# Designing a minibinder against a Sushi domain-containing protein

This site poses a problem of mixed chemistry. A helical stretch rich in leucine and phenylalanine lies beside loops and strands that offer hydroxyl groups, amides and an acidic side chain. A binder has to cover the greasy surface while leaving the polar groups in reach of water or a hydrogen-bonding partner.

The target is a Sushi domain-containing protein from the zebra mussel, Dreissena polymorpha, and the sequence here may be only one domain of it.

Target sequence: MCKYQLHYDLNEFLESLHFLPDCQNPPVLQNGFHNATPTTYNSTVMYSCNPGFTMFGENSITCLDTGNWSQMLVNCTIKGEIPEFVQ

Starting minibinder, 69 residues: SDADLSEDEKMATILELMAETRVKMAELEGVEASAERAGKPVDERKARRILKQIAKKANRIRRLAALLQ

This is the structural model for those sequences.
Amino acid sequence: MCKYQLHYDLNEFLESLHFLPDCQNPPVLQNGFHNATPTTYNSTVMYSCNPGFTMFGENSITCLDTGNWSQMLVNCTIKGEIPEFVQ
Amino acid sequence: SDADLSEDEKMATILELMAETRVKMAELEGVEASAERAGKPVDERKARRILKQIAKKANRIRRLAALLQ
């Protein structure tokens, strides 16, 4: 199978799956970033902090069958500081 | 790991996953049709389990496709 045929077949196939919940863009983590990942149901996004920041909380969220991401409980704070919700 | 697969292996794996996903989609349709035929609510636990299986395969297809770029 040539790459053009796979590309067309793949696009048509993925369009047929639009009925799956899609949580869309993950919440933005201030002073951090997330991995590149699909945003559809059962996808897991992993967060990381930028250099110079310490991570507090749960480092991942999952796309639920409701079309919503699970709660983001991660924070990136400057090293030596306590997260805003404690201060 | 998927990143260690050759280009040909990635393409073959995508095709296999697409076929497997179509089978799962047919299973889901069967669950829905059975409920309708019986005049009962859809078995939500079974439907959700099949949906999760479809989602896992679709997410792997997307990851493999991204690696081919």

The binder meets the target with two helices. Helix 1 runs along target L6, F13 and L17, while helix 2 reaches across to target L20, P38, T40 and Y41. Each mutant is made from the working design, meaning the best one so far, and is compared with it. All structures and outcomes are predictions from a model, and none has been checked in the laboratory.

## 1. A55→S and A58→S

Two alanines in helix 2 each gain a hydroxyl. A55 rests against target L20 and Y41, while A58 only grazes target L17 and L20. Predicted affinity is lower, so the starting design stays. S55 keeps Y41 but loses L20, and S58 remains marginal. Binder K52 also leaves target N42, and binder R62 loses its hydrogen bond to target T40. Hydroxyls may be costly beside these leucines, though neither swap is tested alone.

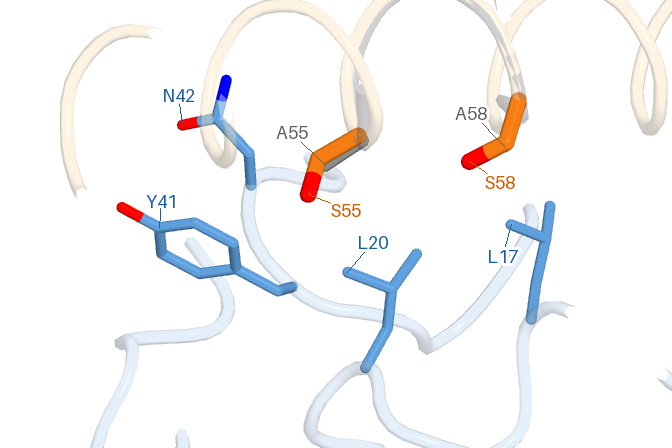
A55→S and A58→S near target L17, L20, Y41 and N42, with old side chains in gray, new ones in orange and target residues in blue. The close-ups each come from a single predicted structure, whose polar contacts are dashed; some don't hold up in repeat predictions, and the text doesn't count them.

## 2. L51→R

Binder L51, in helix 2, sits against a hydrophobic cluster of target F19, L20 and Y41. With arginine there, the mutant is predicted to bind better and becomes the working design. R51 retains only L20, and binder I54 picks up target F19. Arginine may suit the position because its hydrocarbon stem can cover the leucine while its charged tip stays in water.

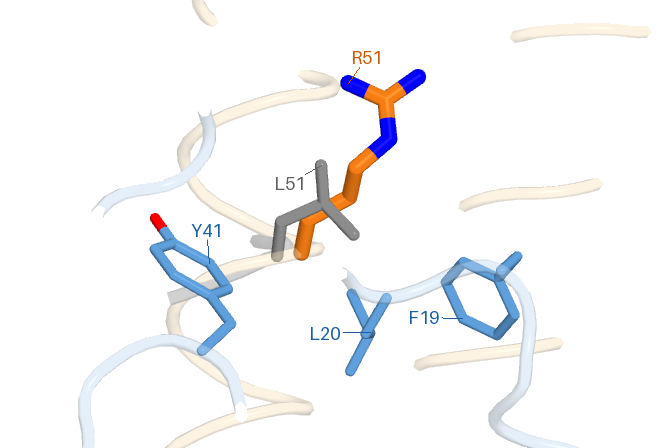
L51→R beside target F19, L20 and Y41.

## 3. K56→H and R63→W

Aromatic rings replace two basic side chains in helix 2, where K56 brushes target N42 and R63 lies against target P38. The pair is predicted to bind worse and is dropped. H56 has no lasting contact with the target, and W63 only skims target A36. Losing the cover over P38 is a plausible cause, but the histidine could also contribute.

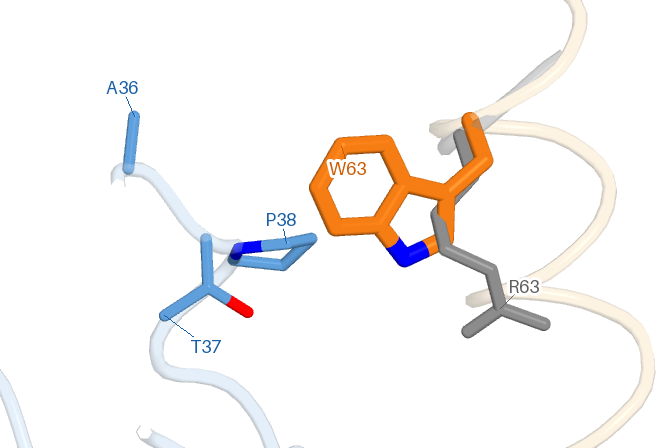
R63→W near target A36, T37 and P38.

## 4. L28→M

In the working design, L28 of helix 1 leans on the ring of target F19. Swapping it for methionine lowers predicted affinity, so leucine stays. M28 makes no consistent contact with the target. Both side chains are hydrophobic, which suggests that shape matters here: branched leucine may settle against the ring more readily than flexible methionine.

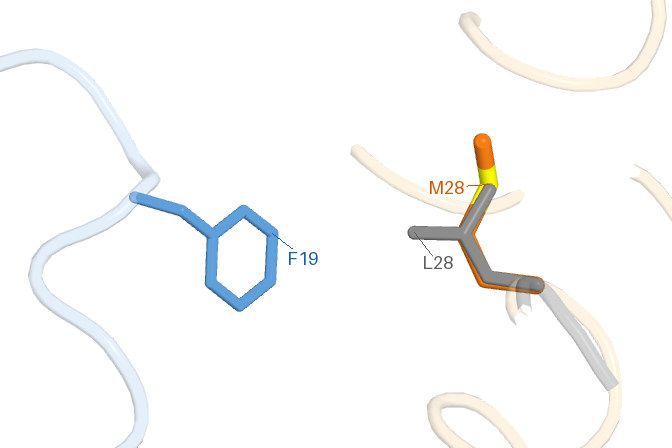
L28→M next to target F19.

## 5. L68→M

Methionine replaces L68, which sits at the end of helix 2 and just reaches target L6. Predicted affinity is essentially unchanged, and the swap is not kept. M68 makes fuller contact with L6, and the backbone of binder Q69 gains a hydrogen bond to target K3. These added contacts bring no evident benefit.

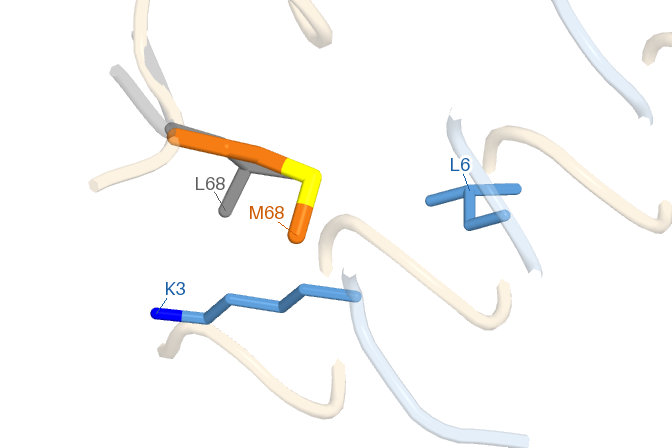
L68→M with target K3 and L6.

## 6. M25→L

Binder M25, in helix 1, rests on target L17. The leucine mutant is predicted to bind about as well, so methionine remains. L25 touches both target L17 and F19, while binder I54 gives up F19 and binder I61 gains target L10. Hydrophobic contact seems to be redistributed with little net effect.

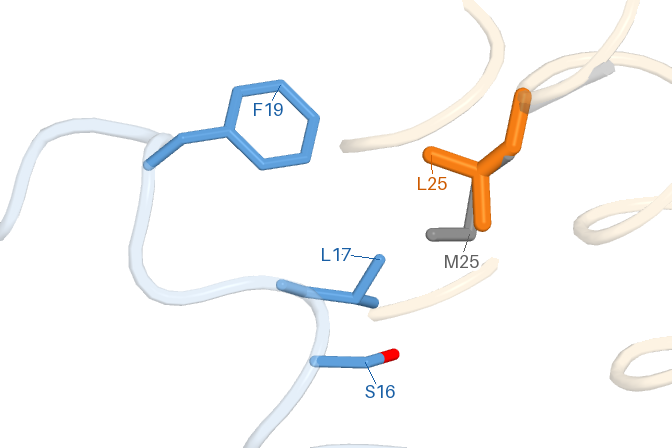
M25→L near target S16, L17 and F19.

## 7. M11→E

An acid takes the place of M11, a helix 1 residue that covers target C2, K3 and L6. There is no appreciable change in predicted affinity, and the working design stands. E11 keeps only L6. The contacts with C2 and K3 may be worth little, or a negative charge near the target's lysine may offset their loss.

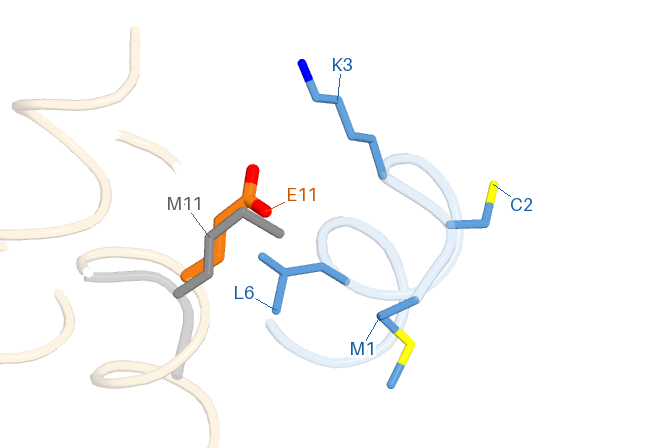
M11→E beside target M1, C2, K3 and L6.

## 8. A55→S and R62→K

Both swaps fall in helix 2. A55 meets target Y41, and R62 lies along target L14, P38 and T40, hydrogen bonding to the threonine. Predicted affinity is much lower, and neither swap is kept. S55 still meets Y41, and K62 holds L14 and P38 but loses T40 altogether. Lysine preserves the charge yet probably cannot match the reach and bonding geometry of arginine. The serine may share the blame.

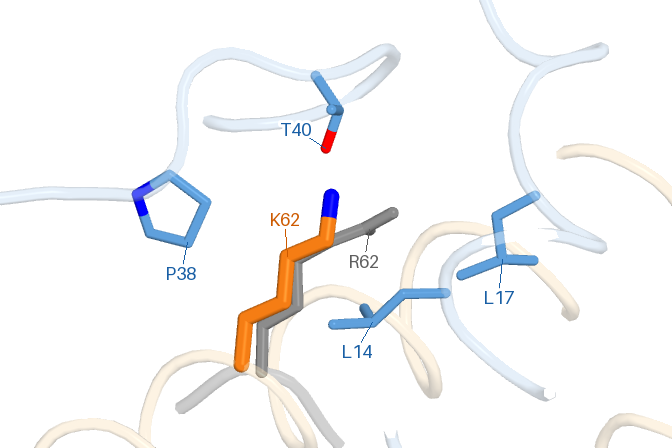
R62→K among target L14, L17, P38 and T40.

## 9. A55→L

Binder A55, whose methyl group sits against target Y41, becomes leucine. This mutant is predicted to bind far worse, so alanine stays. It cannot be placed on the target with confidence, leaving no new contacts to interpret. Helix 2 probably passes too close to the tyrosine to make room for a large side chain.

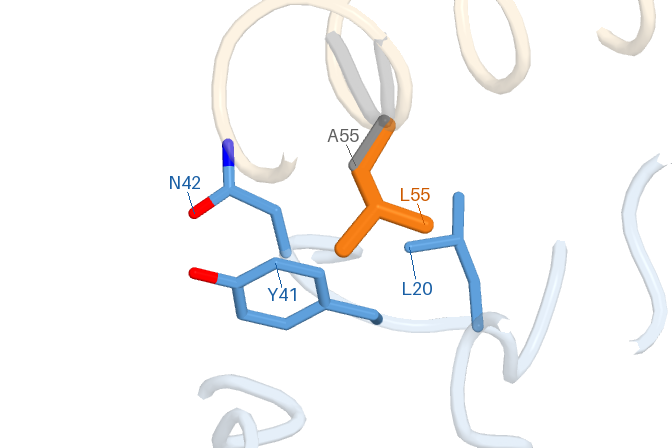
A55→L, with the mutant laid onto the working design's pose, near target L20, Y41 and N42.

## 10. R51→L and A58→V

In helix 2, R51 contacts target L20 and returns to leucine, while A58 grazes target L17 and grows to valine. The result is a much lower predicted affinity, and both swaps are discarded. L51 again covers target F19, L20 and Y41, V58 meets target L17 and L20, and binder M25 gains F19. However, binder K52 loses target N42, and binder R62 no longer rests against target T40. The reversal undoes an earlier gain, and valine may add to the damage by nudging the helix away from those polar residues.

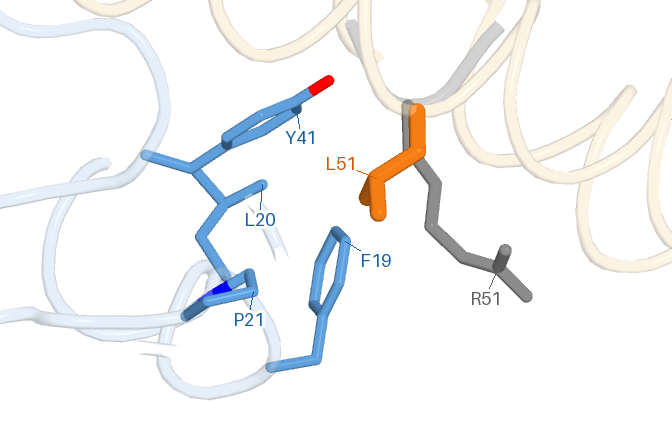
R51→L near target F19, L20, P21 and Y41.

## 11. A55→I

Isoleucine, which branches right beside the backbone, replaces binder A55 opposite target Y41. Predicted affinity falls sharply, and the working design is unchanged. No reliable bound arrangement emerges. Together with the leucine result, this suggests that the space is too tight for bulk, even when that bulk is hydrophobic.

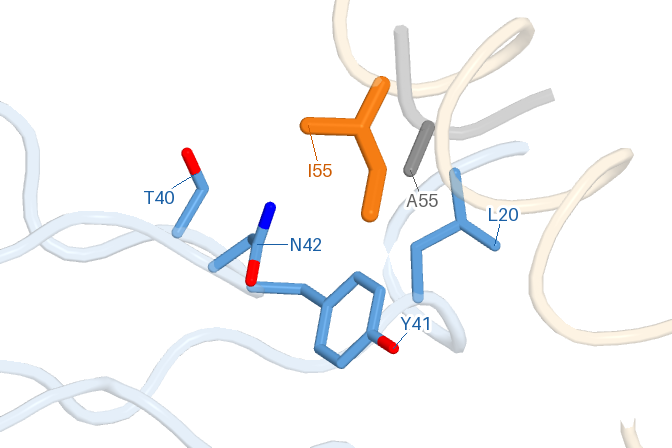
A55→I with target L20, T40, Y41 and N42.

## 12. E7→R and L28→Y

These swaps lie at opposite ends of helix 1, where E7 forms a salt bridge with target K3 and L28 contacts target F19. The mutant is predicted to bind worse and is set aside. R7 has no stable partner, Y28 only brushes F19, and binder I14 loses target L6. Facing a lysine with another positive charge is probably unfavorable, and tyrosine may fit F19 poorly, but the two effects cannot be separated.

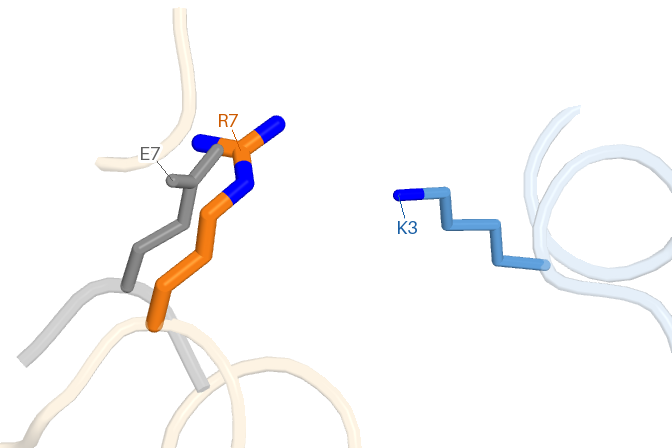
E7→R next to target K3.

## 13. Q69→Y

The binder's C-terminal residue, Q69, lies just past helix 2 and has no regular contact with the target. Tyrosine here gives a higher predicted affinity and joins the working design. Y69 lies against target K3 and H7 and hydrogen bonds to their backbone. Binder I61 gains target L10, while binder M18 loses target D9. A broad ring tipped with a hydroxyl likely anchors this end of the binder by offering both surface and a polar partner.

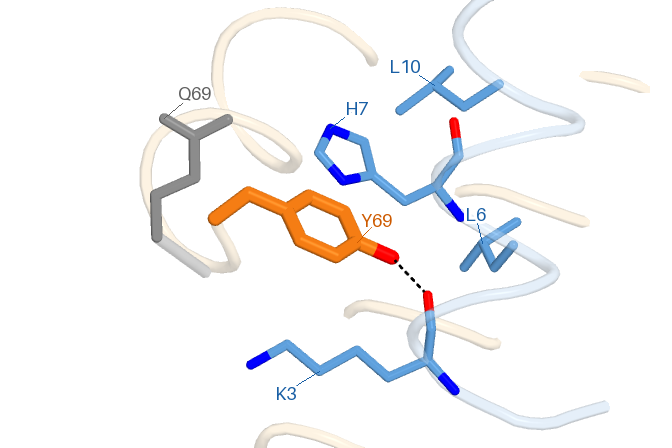
Q69→Y beside target K3, L6, H7 and L10.

## 14. K52→N and I54→H

Two nearby helix 2 residues change together: K52, which lies across target Y41 and N42, and I54, which touches target F19. The mutant is predicted to bind much worse and is not carried forward. Its position on the target is too uncertain to assign contacts. Shortening one side chain and making the other more polar may strip hydrocarbon cover from the target's rings, though either swap could dominate.

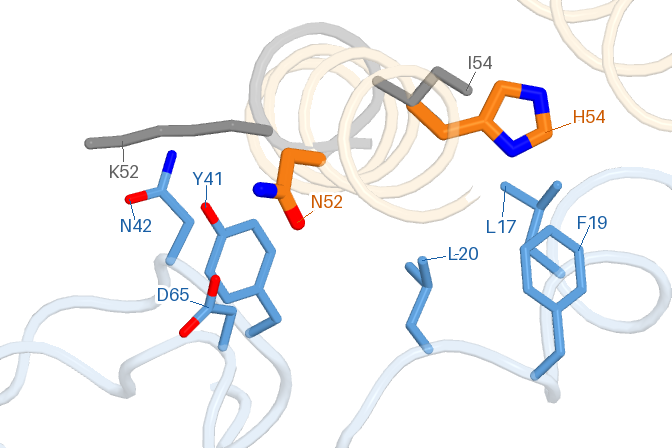
K52→N and I54→H near target F19, L20, Y41 and N42.

## 15. R62→I

Isoleucine replaces binder R62, which spans target L14, P38 and T40 and hydrogen bonds to T40. Predicted affinity is lower, so arginine is retained. I62 keeps L14 and P38 but has no hold on T40. Binder R51 and I61 lose target L20 and L10 respectively, and binder M18 regains target D9. As with lysine in mutant 8, the link to T40 disappears, suggesting that hydrophobic contact is only part of this position's job.

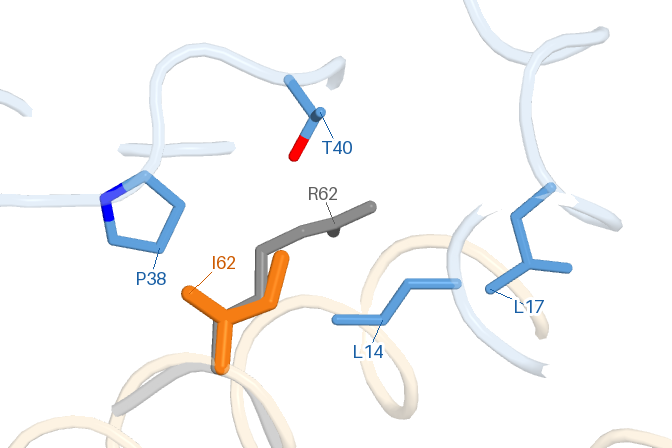
R62→I among target L14, L17, P38 and T40.

## 16. R22→Y and R51→S

Two binder arginines are replaced: R22 in helix 1, which lies on target F13, and R51 in helix 2, which lies on target L20. Predicted affinity is far lower, and both arginines stay. Y22 still contacts F13, whereas S51 scarcely reaches target L20 and Y41. Binder I61 loses target L10, and binder M18 gains target D9. Serine is probably too short to cover L20, although a cost from the tyrosine cannot be excluded.

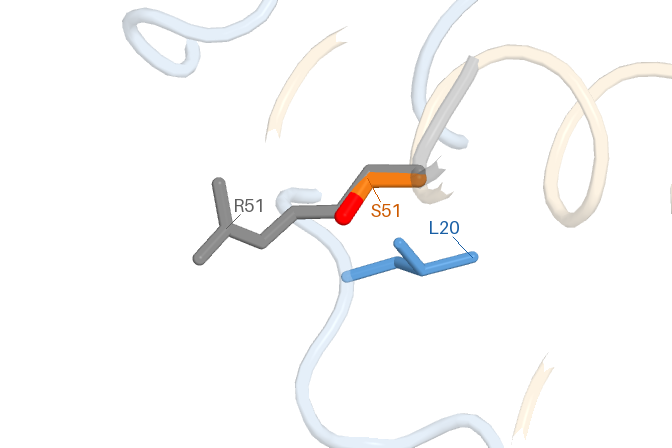
R51→S beside target L20.

## 17. M25→K and R63→K

Lysine goes into each helix, replacing M25 against target L17 and R63 against target P38. This mutant is predicted to bind better, and both swaps enter the working design. K25 lies along target F19 and hydrogen bonds to the backbone of target S16, while K63 preserves the P38 contact. Binder T21 gains target L17, and binder I54 gains target L20. The new hydrogen bond is a plausible explanation, but neither lysine is tested alone.

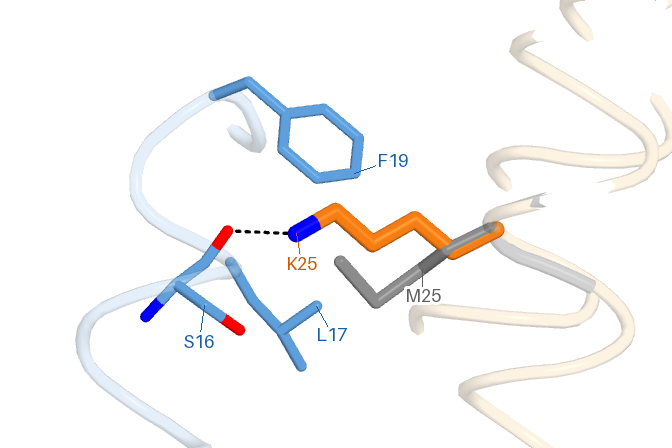
M25→K near target S16, L17 and F19.

## 18. Y69→Q

Binder Y69, which rests on target K3 and H7 and bonds to their backbone, reverts to glutamine. Predicted affinity drops, so tyrosine stays. Q69 finds no lasting partner and binder L68 loses its contact with K3, although binder M18 regains target D9. The reversal agrees with mutant 13 and indicates that the tyrosine still contributes alongside the new lysines.

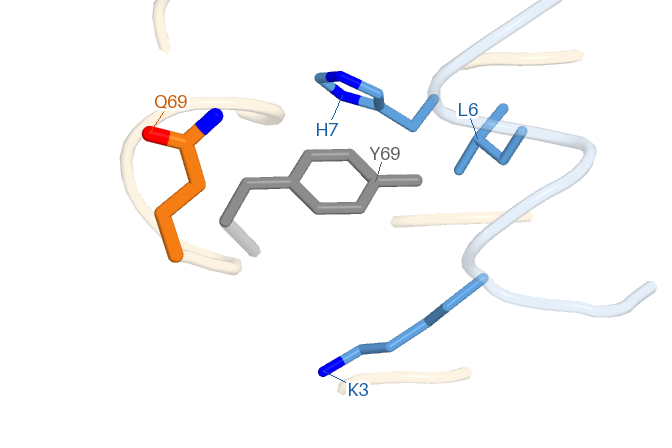
Y69→Q with target K3, L6 and H7.

## 19. K56→Q

Glutamine removes the charge from K56, a helix 2 residue in only glancing contact with target N42. The mutant is predicted to bind about equally well, and lysine is kept. Q56 touches N42 just as lightly, so this position probably adds little to the interface.

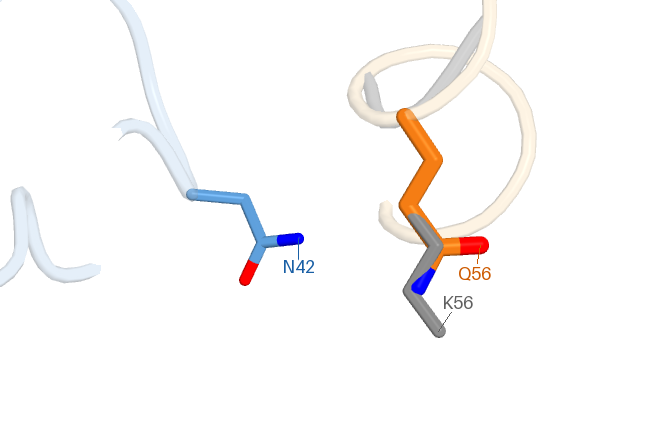
K56→Q next to target N42.

## The resulting design

The best design overall is mutant 17, which carries M25→K, L51→R, R63→K and Q69→Y. Its predicted affinity is much higher than that of the starting design, and its interface is modelled with confidence.

Final sequence: SDADLSEDEKMATILELMAETRVKKAELEGVEASAERAGKPVDERKARRIRKQIAKKANRIRKLAALLY

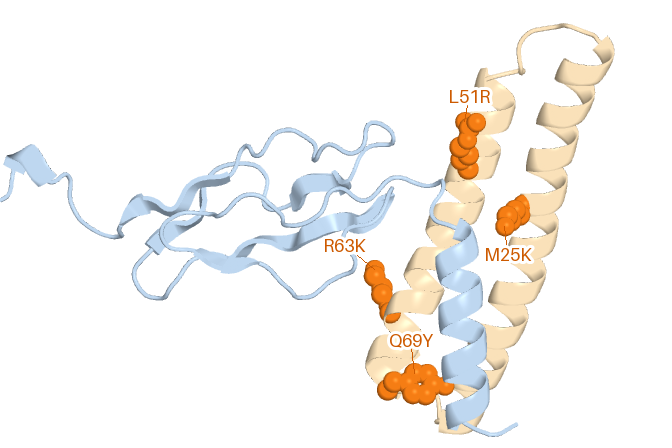
The whole final complex, with the target in pale blue, the binder in pale orange and the side chains that differ from the start as orange spheres.

## What this target wants from a binder

Along helix 1, the favored design lays M11, I14, L15, M18, T21 and R22 over the target's hydrophobic stripe of L6, L10, F13 and L17. Most of these binder positions are never varied, and position 11 tolerates glutamate. The predictions favor leucine at 28 against target F19. They also support an acid at 7 opposite target K3 and lysine at 25 reaching the backbone of target S16, though both come from paired swaps.

Along helix 2, the predictions favor a small alanine at 55 against target Y41, arginine at 51 over target L20, and arginine at 62 bonding to target T40. Binder K52, I54 and K63 cover target Y41, F19 and P38 respectively. Binder N59 hydrogen bonds to target T40, Y41 and S43, and binder R48 pairs with target D65, though neither is varied. At position 69, tyrosine is favored for engaging target K3 and H7.

The predictions argue against bulk at binder position 55 and against losing the hydrogen bond from 62. Less directly, they disfavor a short side chain at 51 and the combination of asparagine at 52 with histidine at 54. Extra hydrophobic contact alone does not raise predicted affinity in these mutants. The gains come with side chains that combine a nonpolar body with a polar tip.